Reading a nanobody interface, one mutant at a time

The target is a bacterial KfrA N-terminal DNA-binding domain-containing protein: MSAVSLCKGYARRLVDAEVRKTGRPVKDCIGAVARRLREPHGSILALLYREPKDVRSRLAAVLAEEVERTVRAEIAGLENELLAVRHGVVRRDAREMAEIEAGIQGLKARLRPSAQRGGAA

The starting nanobody is: DVQLVESGGGLVQPGGSLRLSCAASGRTFSKYIMGWFRQAPGKEREFVVAIDERGNTIDAVSLEGRFTISRDNAKNTVYLQINSLRPEDTAVYYCASKRALVFIFIDEPSSYNYWGQGTLVTVSS

Computed backbone of the complex, before any changes:
């Protein structure tokens, strides 16, 4: 997967999360994401709608870091939901529990790429 | 058990409009994100639009706002309004749902828990 294609996916995920958080139109959320990453609005826009030839290394790094942080926060939220059910704070039926568990597993799988880890020790 | 059933597909002229419906049964989906996907022959299933439990919508930016989603929680039904239809919009359209607590990856089919069987939209020139 090219760096441009990977960063397009990251930008999409961050914009989608911003829409959910704020309820604002997609174009406003693109601007908000760009401001949060301290990147030009046009850089995010280009990733979503165009096929730029390359991606600046800072933009690629901040996108990847922010996506990982967002995914870890969502996992933590789902794990807290499981704890609340275990402790009797909330009630969930078996189907709802399976949905939450599948969500956790799917998110964790996205944090563990199959790339080999080369270690120097 | 949980079922999603799409309806409203058919043959339409370019430039026309169409409204698809997705009725849910077996579970109230007021707490779910509801989405529409489509799959043209020989292509992968692609994200069209989604609506969350609060009514916020997220669309595929490449579709230029021609696709509008709405929900009626009292009828447990989700709608897709398709305007300015083009031949490239020809596809099987799928309704899908996912739990609202699992928001990330809303545009990925693998993140959705339940799927309808699809309704065919054909746009002929």
């Amino acid at each position: 997967m090219s760096a441009v294609s990977l960063c397009k996916g990251y930008a999409r995920r961050l914009v989608d999360a911003e829409v959910r958080k704020t309820g604002r139109p997609v174009k406003d959320c693109i601007g908000a994401v760009a401001r949060r990453l301290r990147e030009p609005h046009g850089s995010i826009l280009a990733l979503l709608y165009r096929e730029p030839k390359d991606v600046r290394s800072r933009l690629a790094a901040v996108l990847a870091e922010e996506v990982e942080r967002t995914v870890r926060a969502e996992i933590a939220g789902l794990e807290n939901e499981l704890l609340a059910v275990r402790h009797g704070v909330v009630r969930r039926d078996a189907r709802e529990m399976a949905e939450i568990e599948a969500g956790i597993q799917g998110l964790k799988a996205r944090l563990r790429p199959s790339a080999q880890r080369g270690g120097a020790a | 058990d949980v079922q999603l059933v799409e309806s409203g597909g058919g043959l339409v002229q370019p430039g026309g409009s169409l409204r698809l419906s997705c009725a849910a049964s077996g579970r109230t989906f007021s707490k779910y994100i509801m989405g529409w996907f489509r799959q043209a022959p020989g292509k992968e299933r692609e994200f069209v639009v989604a609506i969350d439990e609060r009514g916020n919508t997220i669309d595929a930016v490449s579709l230029e706002g021609r696709f509008t989603i709405s929900r009626d929680n009292a009828k447990n039904t989700v709608y897709l309004q398709i305007n300015s239809l083009r031949p490239e919009d020809t596809a099987v359209y799928y309704c899908a749902s996912k739990r609202a607590l699992v928001f990330i990856f809303i545009d990925e089919p693998s993140s959705y828990n339940y799927w309808g069987q699809g309704t065919l939209v054909t746009v002929s020139s």

The site is mostly helical. Binder CDR3 lies against target R13, D16, R20, V71, E74, L78, L107 and R110, and joins CDR1 near target R95, E96 and E99. CDR2 meets target D16, V19 and R20. Residues are numbered sequentially, not by an antibody scheme. Every structure and verdict here is computed, and none is measured in a laboratory. Substitutions are always in the binder, and each mutant is built on and compared with the template, the best design so far.

1. What does D59S+Y114W do to the starting nanobody? Prediction: The pair is unfavorable. In CDR3, Y114 rests against target R95 and E99 and hydrogen-bonds to E99. Tryptophan still touches E99 but gives up the bond and R95, while CDR2 position 59 only grazes target R12 either way. The missing hydroxyl is a plausible cause, though neither substitution is isolated.

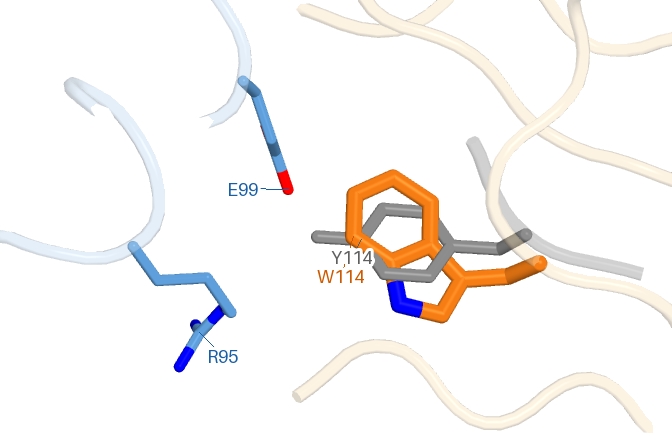
Y114W beside target R95 and E99, with the old side chain gray, the new one orange and target residues blue. Only one of the repeated predictions is pictured each time, with dashes for its possible hydrogen bonds; the text follows the consensus of the predictions, so the two can differ.

2. How does K98T+V102T fare in CDR3? Prediction: This is a gain, and both substitutions enter the template. Position 98 has no lasting target contact before or after. Position 102 moves from target L78 to E74, a polar neighbor that may suit threonine. Nearby, the backbone of binder L101 gains a hydrogen bond to target R20, while that of binder F103 loses one to target E74. The credit cannot be divided.

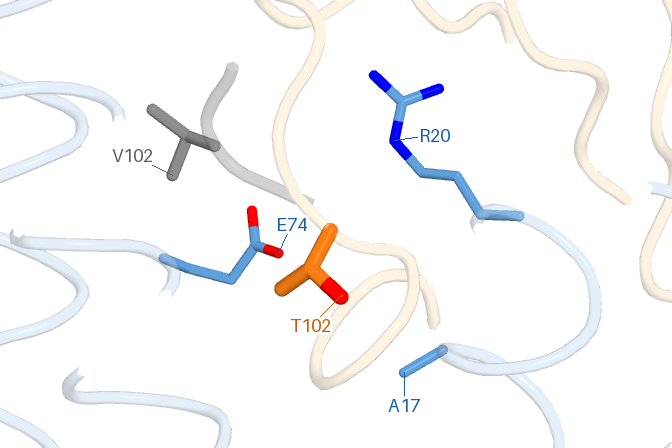
V102T with target A17, R20 and E74, the old binder laid onto the new pose.

3. What follows from Y32R+F105V? Prediction: The pair is severely damaging, and the nanobody can no longer be placed reliably. In the template, Y32 of CDR1 hydrogen-bonds to target E99, and F105 of CDR3 nestles among target R13, V71, L107 and R110. Valine probably cannot fill that space, but either substitution could be responsible.

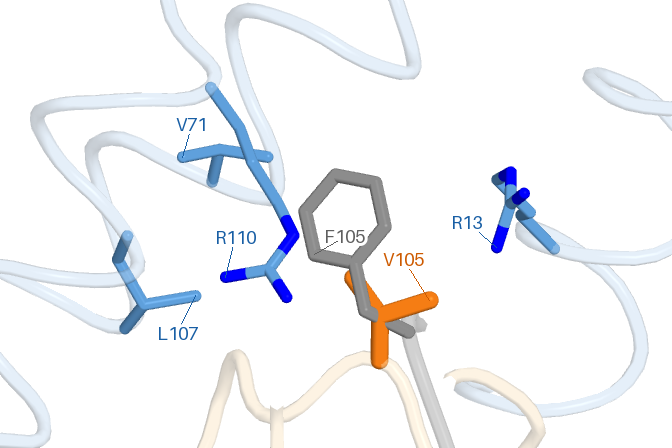
F105V with target R13, V71, L107 and R110, the mutant laid onto the template's pose.

4. Does removing a methyl group from CDR1, in T28S, matter? Prediction: The calculation favors it, and S28 is carried forward. Threonine has no persistent target contact, and serine merely brushes target R95. Elsewhere, binder R99 settles against target E96, but binder R27 loses its salt bridge to target E99. These contacts offer no clear explanation.

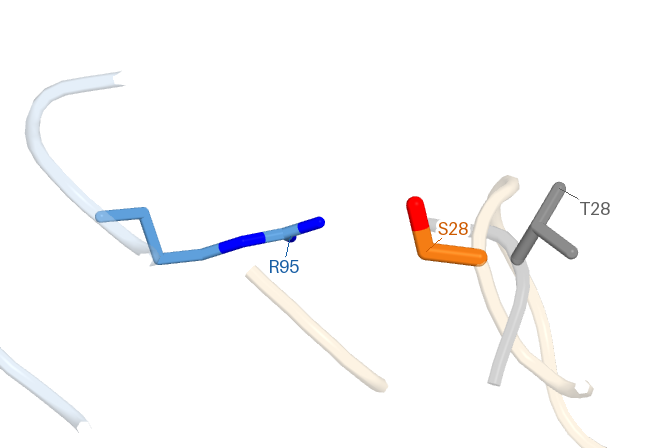
T28S beside target R95.

5. What about K31R+T98K, which returns lysine to position 98? Prediction: The pair is advantageous and becomes the template. In CDR1, arginine preserves lysine's salt bridge to target E96, despite coming near the positive target R92. Its broader charged group may suit E96 better, but K98, still without steady target contact, could instead help by supporting CDR3.

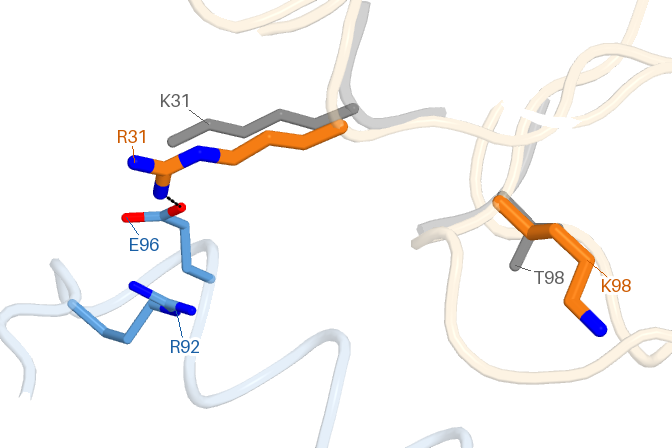
K31R+T98K, with target R92 and E96.

6. What happens with Y32R alone? Prediction: The loss is large. Tyrosine lies against target E99 and hydrogen-bonds to it, whereas arginine forms a salt bridge. Opposite charges are evidently not enough. The ring may provide a fit that a flexible chain cannot, and another positive charge beside binder R31 may be costly.

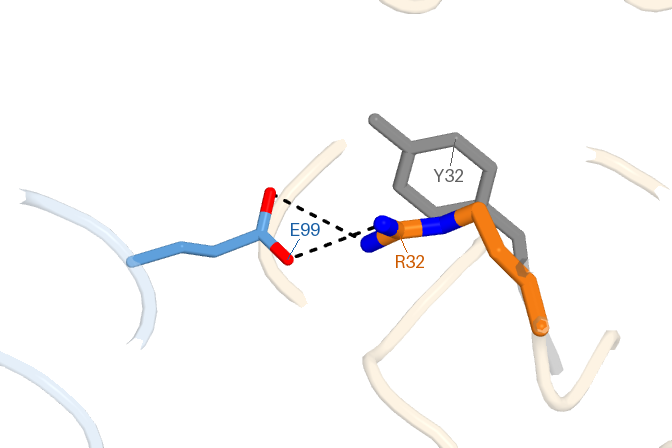
Y32R beside target E99.

7. And Y32R+F105G? Prediction: This is strongly disfavored, with no dependable binding arrangement. Glycine removes the entire side chain that meets target R13, V71, L107 and R110. Y32R is already very damaging alone, so the cost of F105G is uncertain. Still, Y32R by itself retains a defined pose, which suggests that F105 helps anchor the loop.

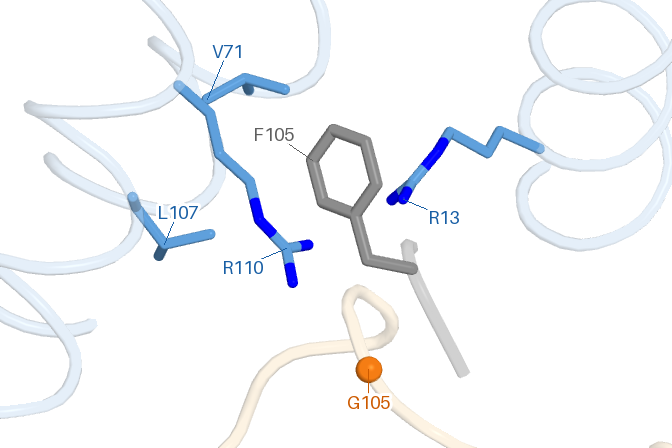
F105G with target R13, V71, L107 and R110.

8. How does CDR2 respond to N56T? Prediction: It is tolerated, with no real change, so the template keeps N56. Asparagine skims target V19, R20 and G23, while threonine sits against V19, a reasonable partner for its methyl group. Hydrogen bonds from CDR3 to target E74 also rearrange, without net benefit.

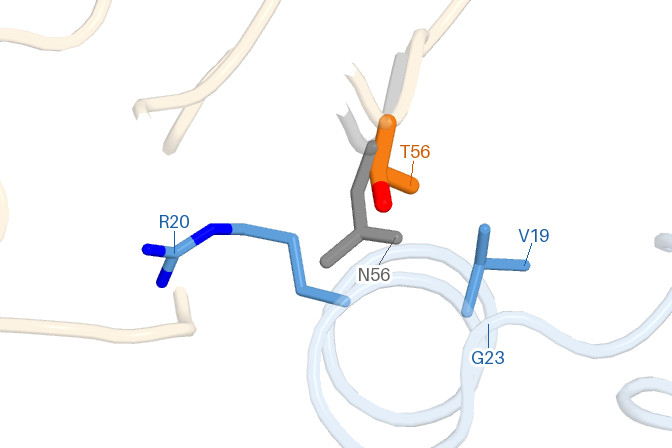
N56T near target V19, R20 and G23.

9. What is the effect of R31N+Y32S in CDR1? Prediction: The mutant is computed to be unfavorable. Both shorter side chains fall out of steady contact, forfeiting the salt bridge from binder R31 to target E96 and the hydrogen bond from binder Y32 to target E99. Reaching these glutamates appears useful, although the two losses cannot be separated.

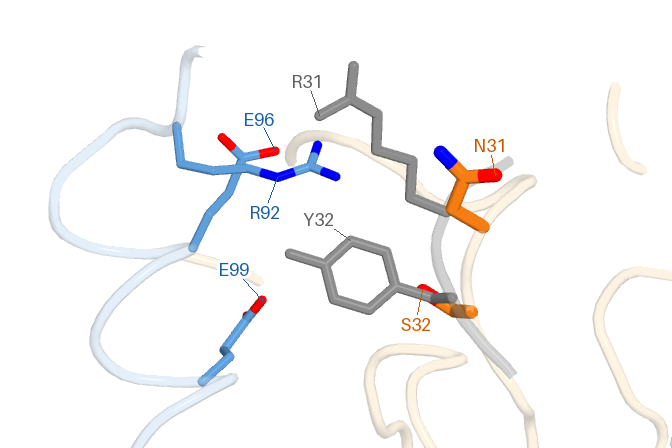
R31N+Y32S with target R92, E96 and E99.

10. Does swapping isomers in CDR3, with I104L, make a difference? Prediction: It is favorable, and L104 joins the template. Isoleucine touches target R13 and T70. Leucine keeps both and also reaches target A17, V71, E74 and L107. Branching one carbon farther from the backbone apparently fits this space between helices better, even though binder T102 loses a hydrogen bond to target E74.

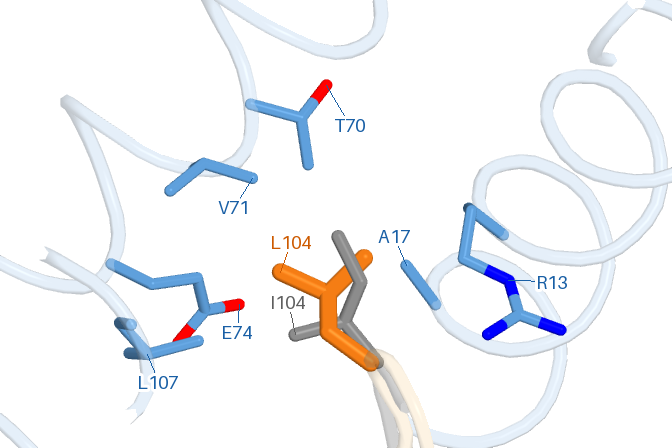
I104L among target R13, A17, T70, V71, E74 and L107.

11. What comes of removing a CDR3 charge with R99I? Prediction: The result is neutral, and R99 stays. Isoleucine maintains close contact with target E96 and E99 but cannot form arginine's salt bridges to them. It also ends the like-charge encounter with target R92, so the effects may cancel.

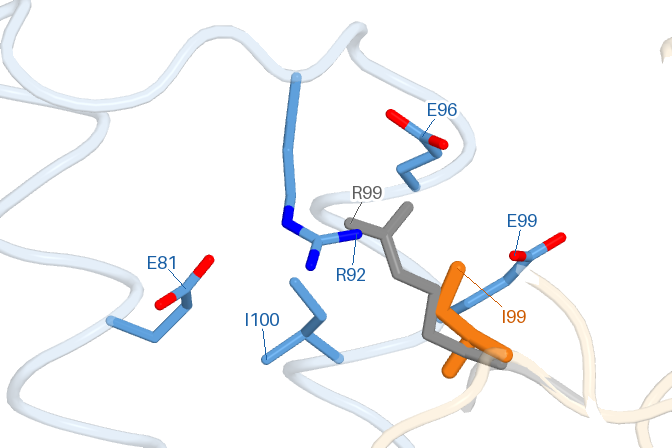
R99I with target E81, R92, E96, E99 and I100.

12. Where does D59E+Y114T lead? Prediction: It leads to a large loss. Position 59 remains at the fringe of target R12, while threonine abandons tyrosine's contact and hydrogen bond with target E99. Binder Y32 and R99 also lose some of their hold on target E99 and E96, respectively. As in mutant 1, losing Y114 is the likelier cause, but position 59 changes too.

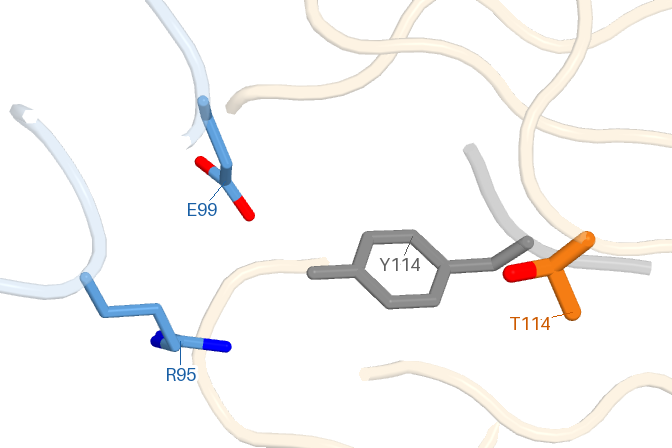
Y114T near target R95 and E99.

13. What does D107E, one methylene longer, do in CDR3? Prediction: The calculation heavily disfavors it. Glutamate preserves the salt bridge to target R13 and adds close contact there. However, binder I58 parts from target V19, and framework V61 from target Y49. The extra length may shift how the whole nanobody sits.

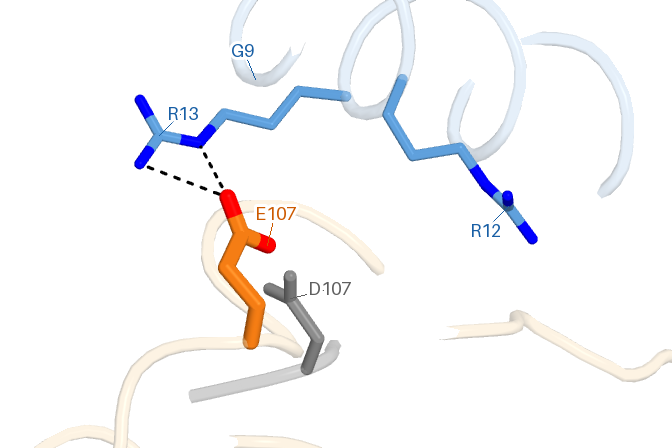
D107E with target G9, R12 and R13.

14. How does the same isomer swap behave in CDR2, as I58L? Prediction: Here it is highly damaging. Both side chains lie against target D16 and V19. Farther away, binder S111 loses a hydrogen bond to target R110 and binder Y32 gains one to target R95. The contacts do not account for so large an effect, though isoleucine's branching may support the local backbone.

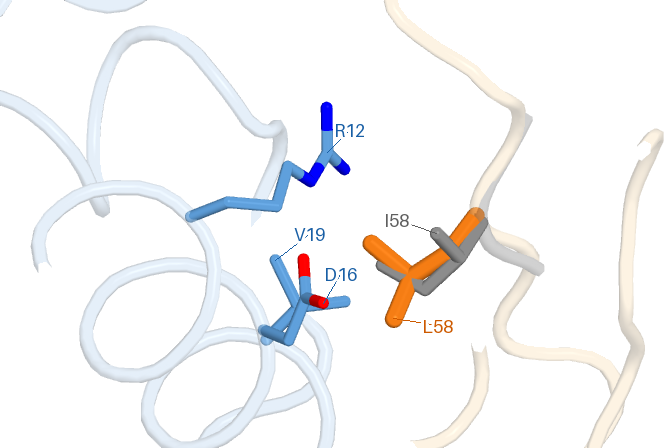
I58L with target R12, D16 and V19.

15. What if a CDR3 acid is shortened, in E108D? Prediction: It is tolerated without gain, so E108 remains. Glutamate forms salt bridges to target R13 and R110, and aspartate keeps only the latter. The link to R13 seems dispensable, perhaps because binder D107 also pairs with that arginine.

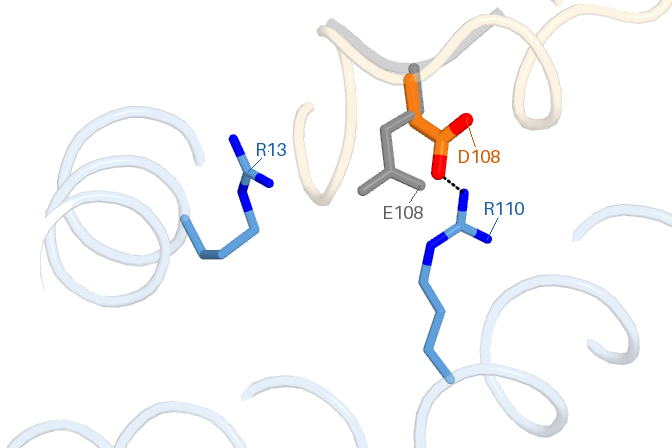
E108D with target R13 and R110.

16. What does A100D+T102W bring to CDR3? Prediction: The pair is very unfavorable. Position 100 retains its backbone hydrogen bond to target R20. T102 now touches target L107, and tryptophan extends to target L78 and G103 as well. Meanwhile, binder F103 loses target V19 and binder L104 loses target A17. The bulky ring may displace its neighbors, but the added charge could also be at fault.

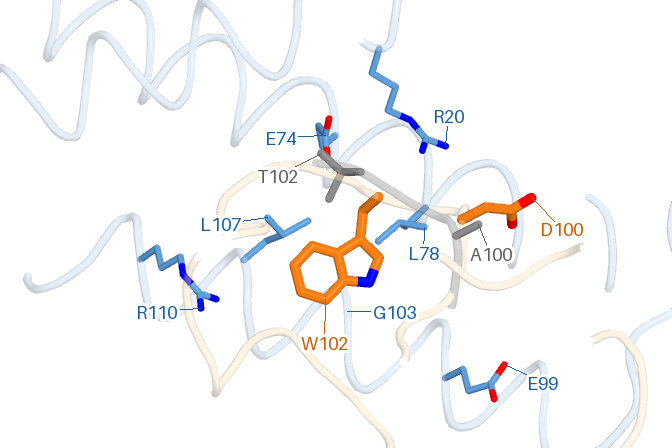
A100D+T102W with target R20, E74, L78, E99, G103, L107 and R110.

The best design overall is mutant 10, which carries T28S+K31R+V102T+I104L. It is computed to be far more favorable than the start, with a confidently modelled interface: DVQLVESGGGLVQPGGSLRLSCAASGRSFSRYIMGWFRQAPGKEREFVVAIDERGNTIDAVSLEGRFTISRDNAKNTVYLQINSLRPEDTAVYYCASKRALTFLFIDEPSSYNYWGQGTLVTVSS

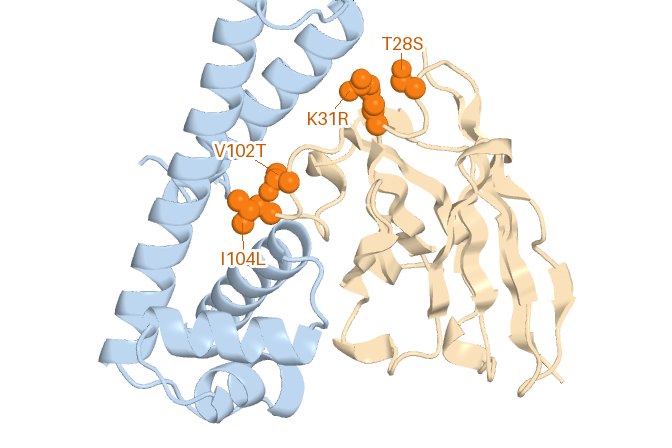
The whole final complex, with the target pale blue, the binder pale orange and side chains that differ from the start as orange spheres.

For this target, the predictions favor a hydrophobic CDR3 core, with binder L104 and probably F105 against target R13, V71 and L107. Beside it, they favor a short acid at binder 107 for target R13, and accept either acid at binder 108 for target R110. The acidic patch of target E96 and E99 appears best served by binder Y32 and Y114, with arginine at binder 31. Isoleucine is preferred at binder 58, against target D16 and V19, and serine at 28, while binder 56 and 99 each accept the alternative tried.

The predictions argue against Y32R, I58L and D107E individually and, less certainly, against replacing Y114, shrinking F105, or combining an acid at binder 100 with bulk at 102. Here, shape seems to matter more than an added salt bridge or a larger contact surface.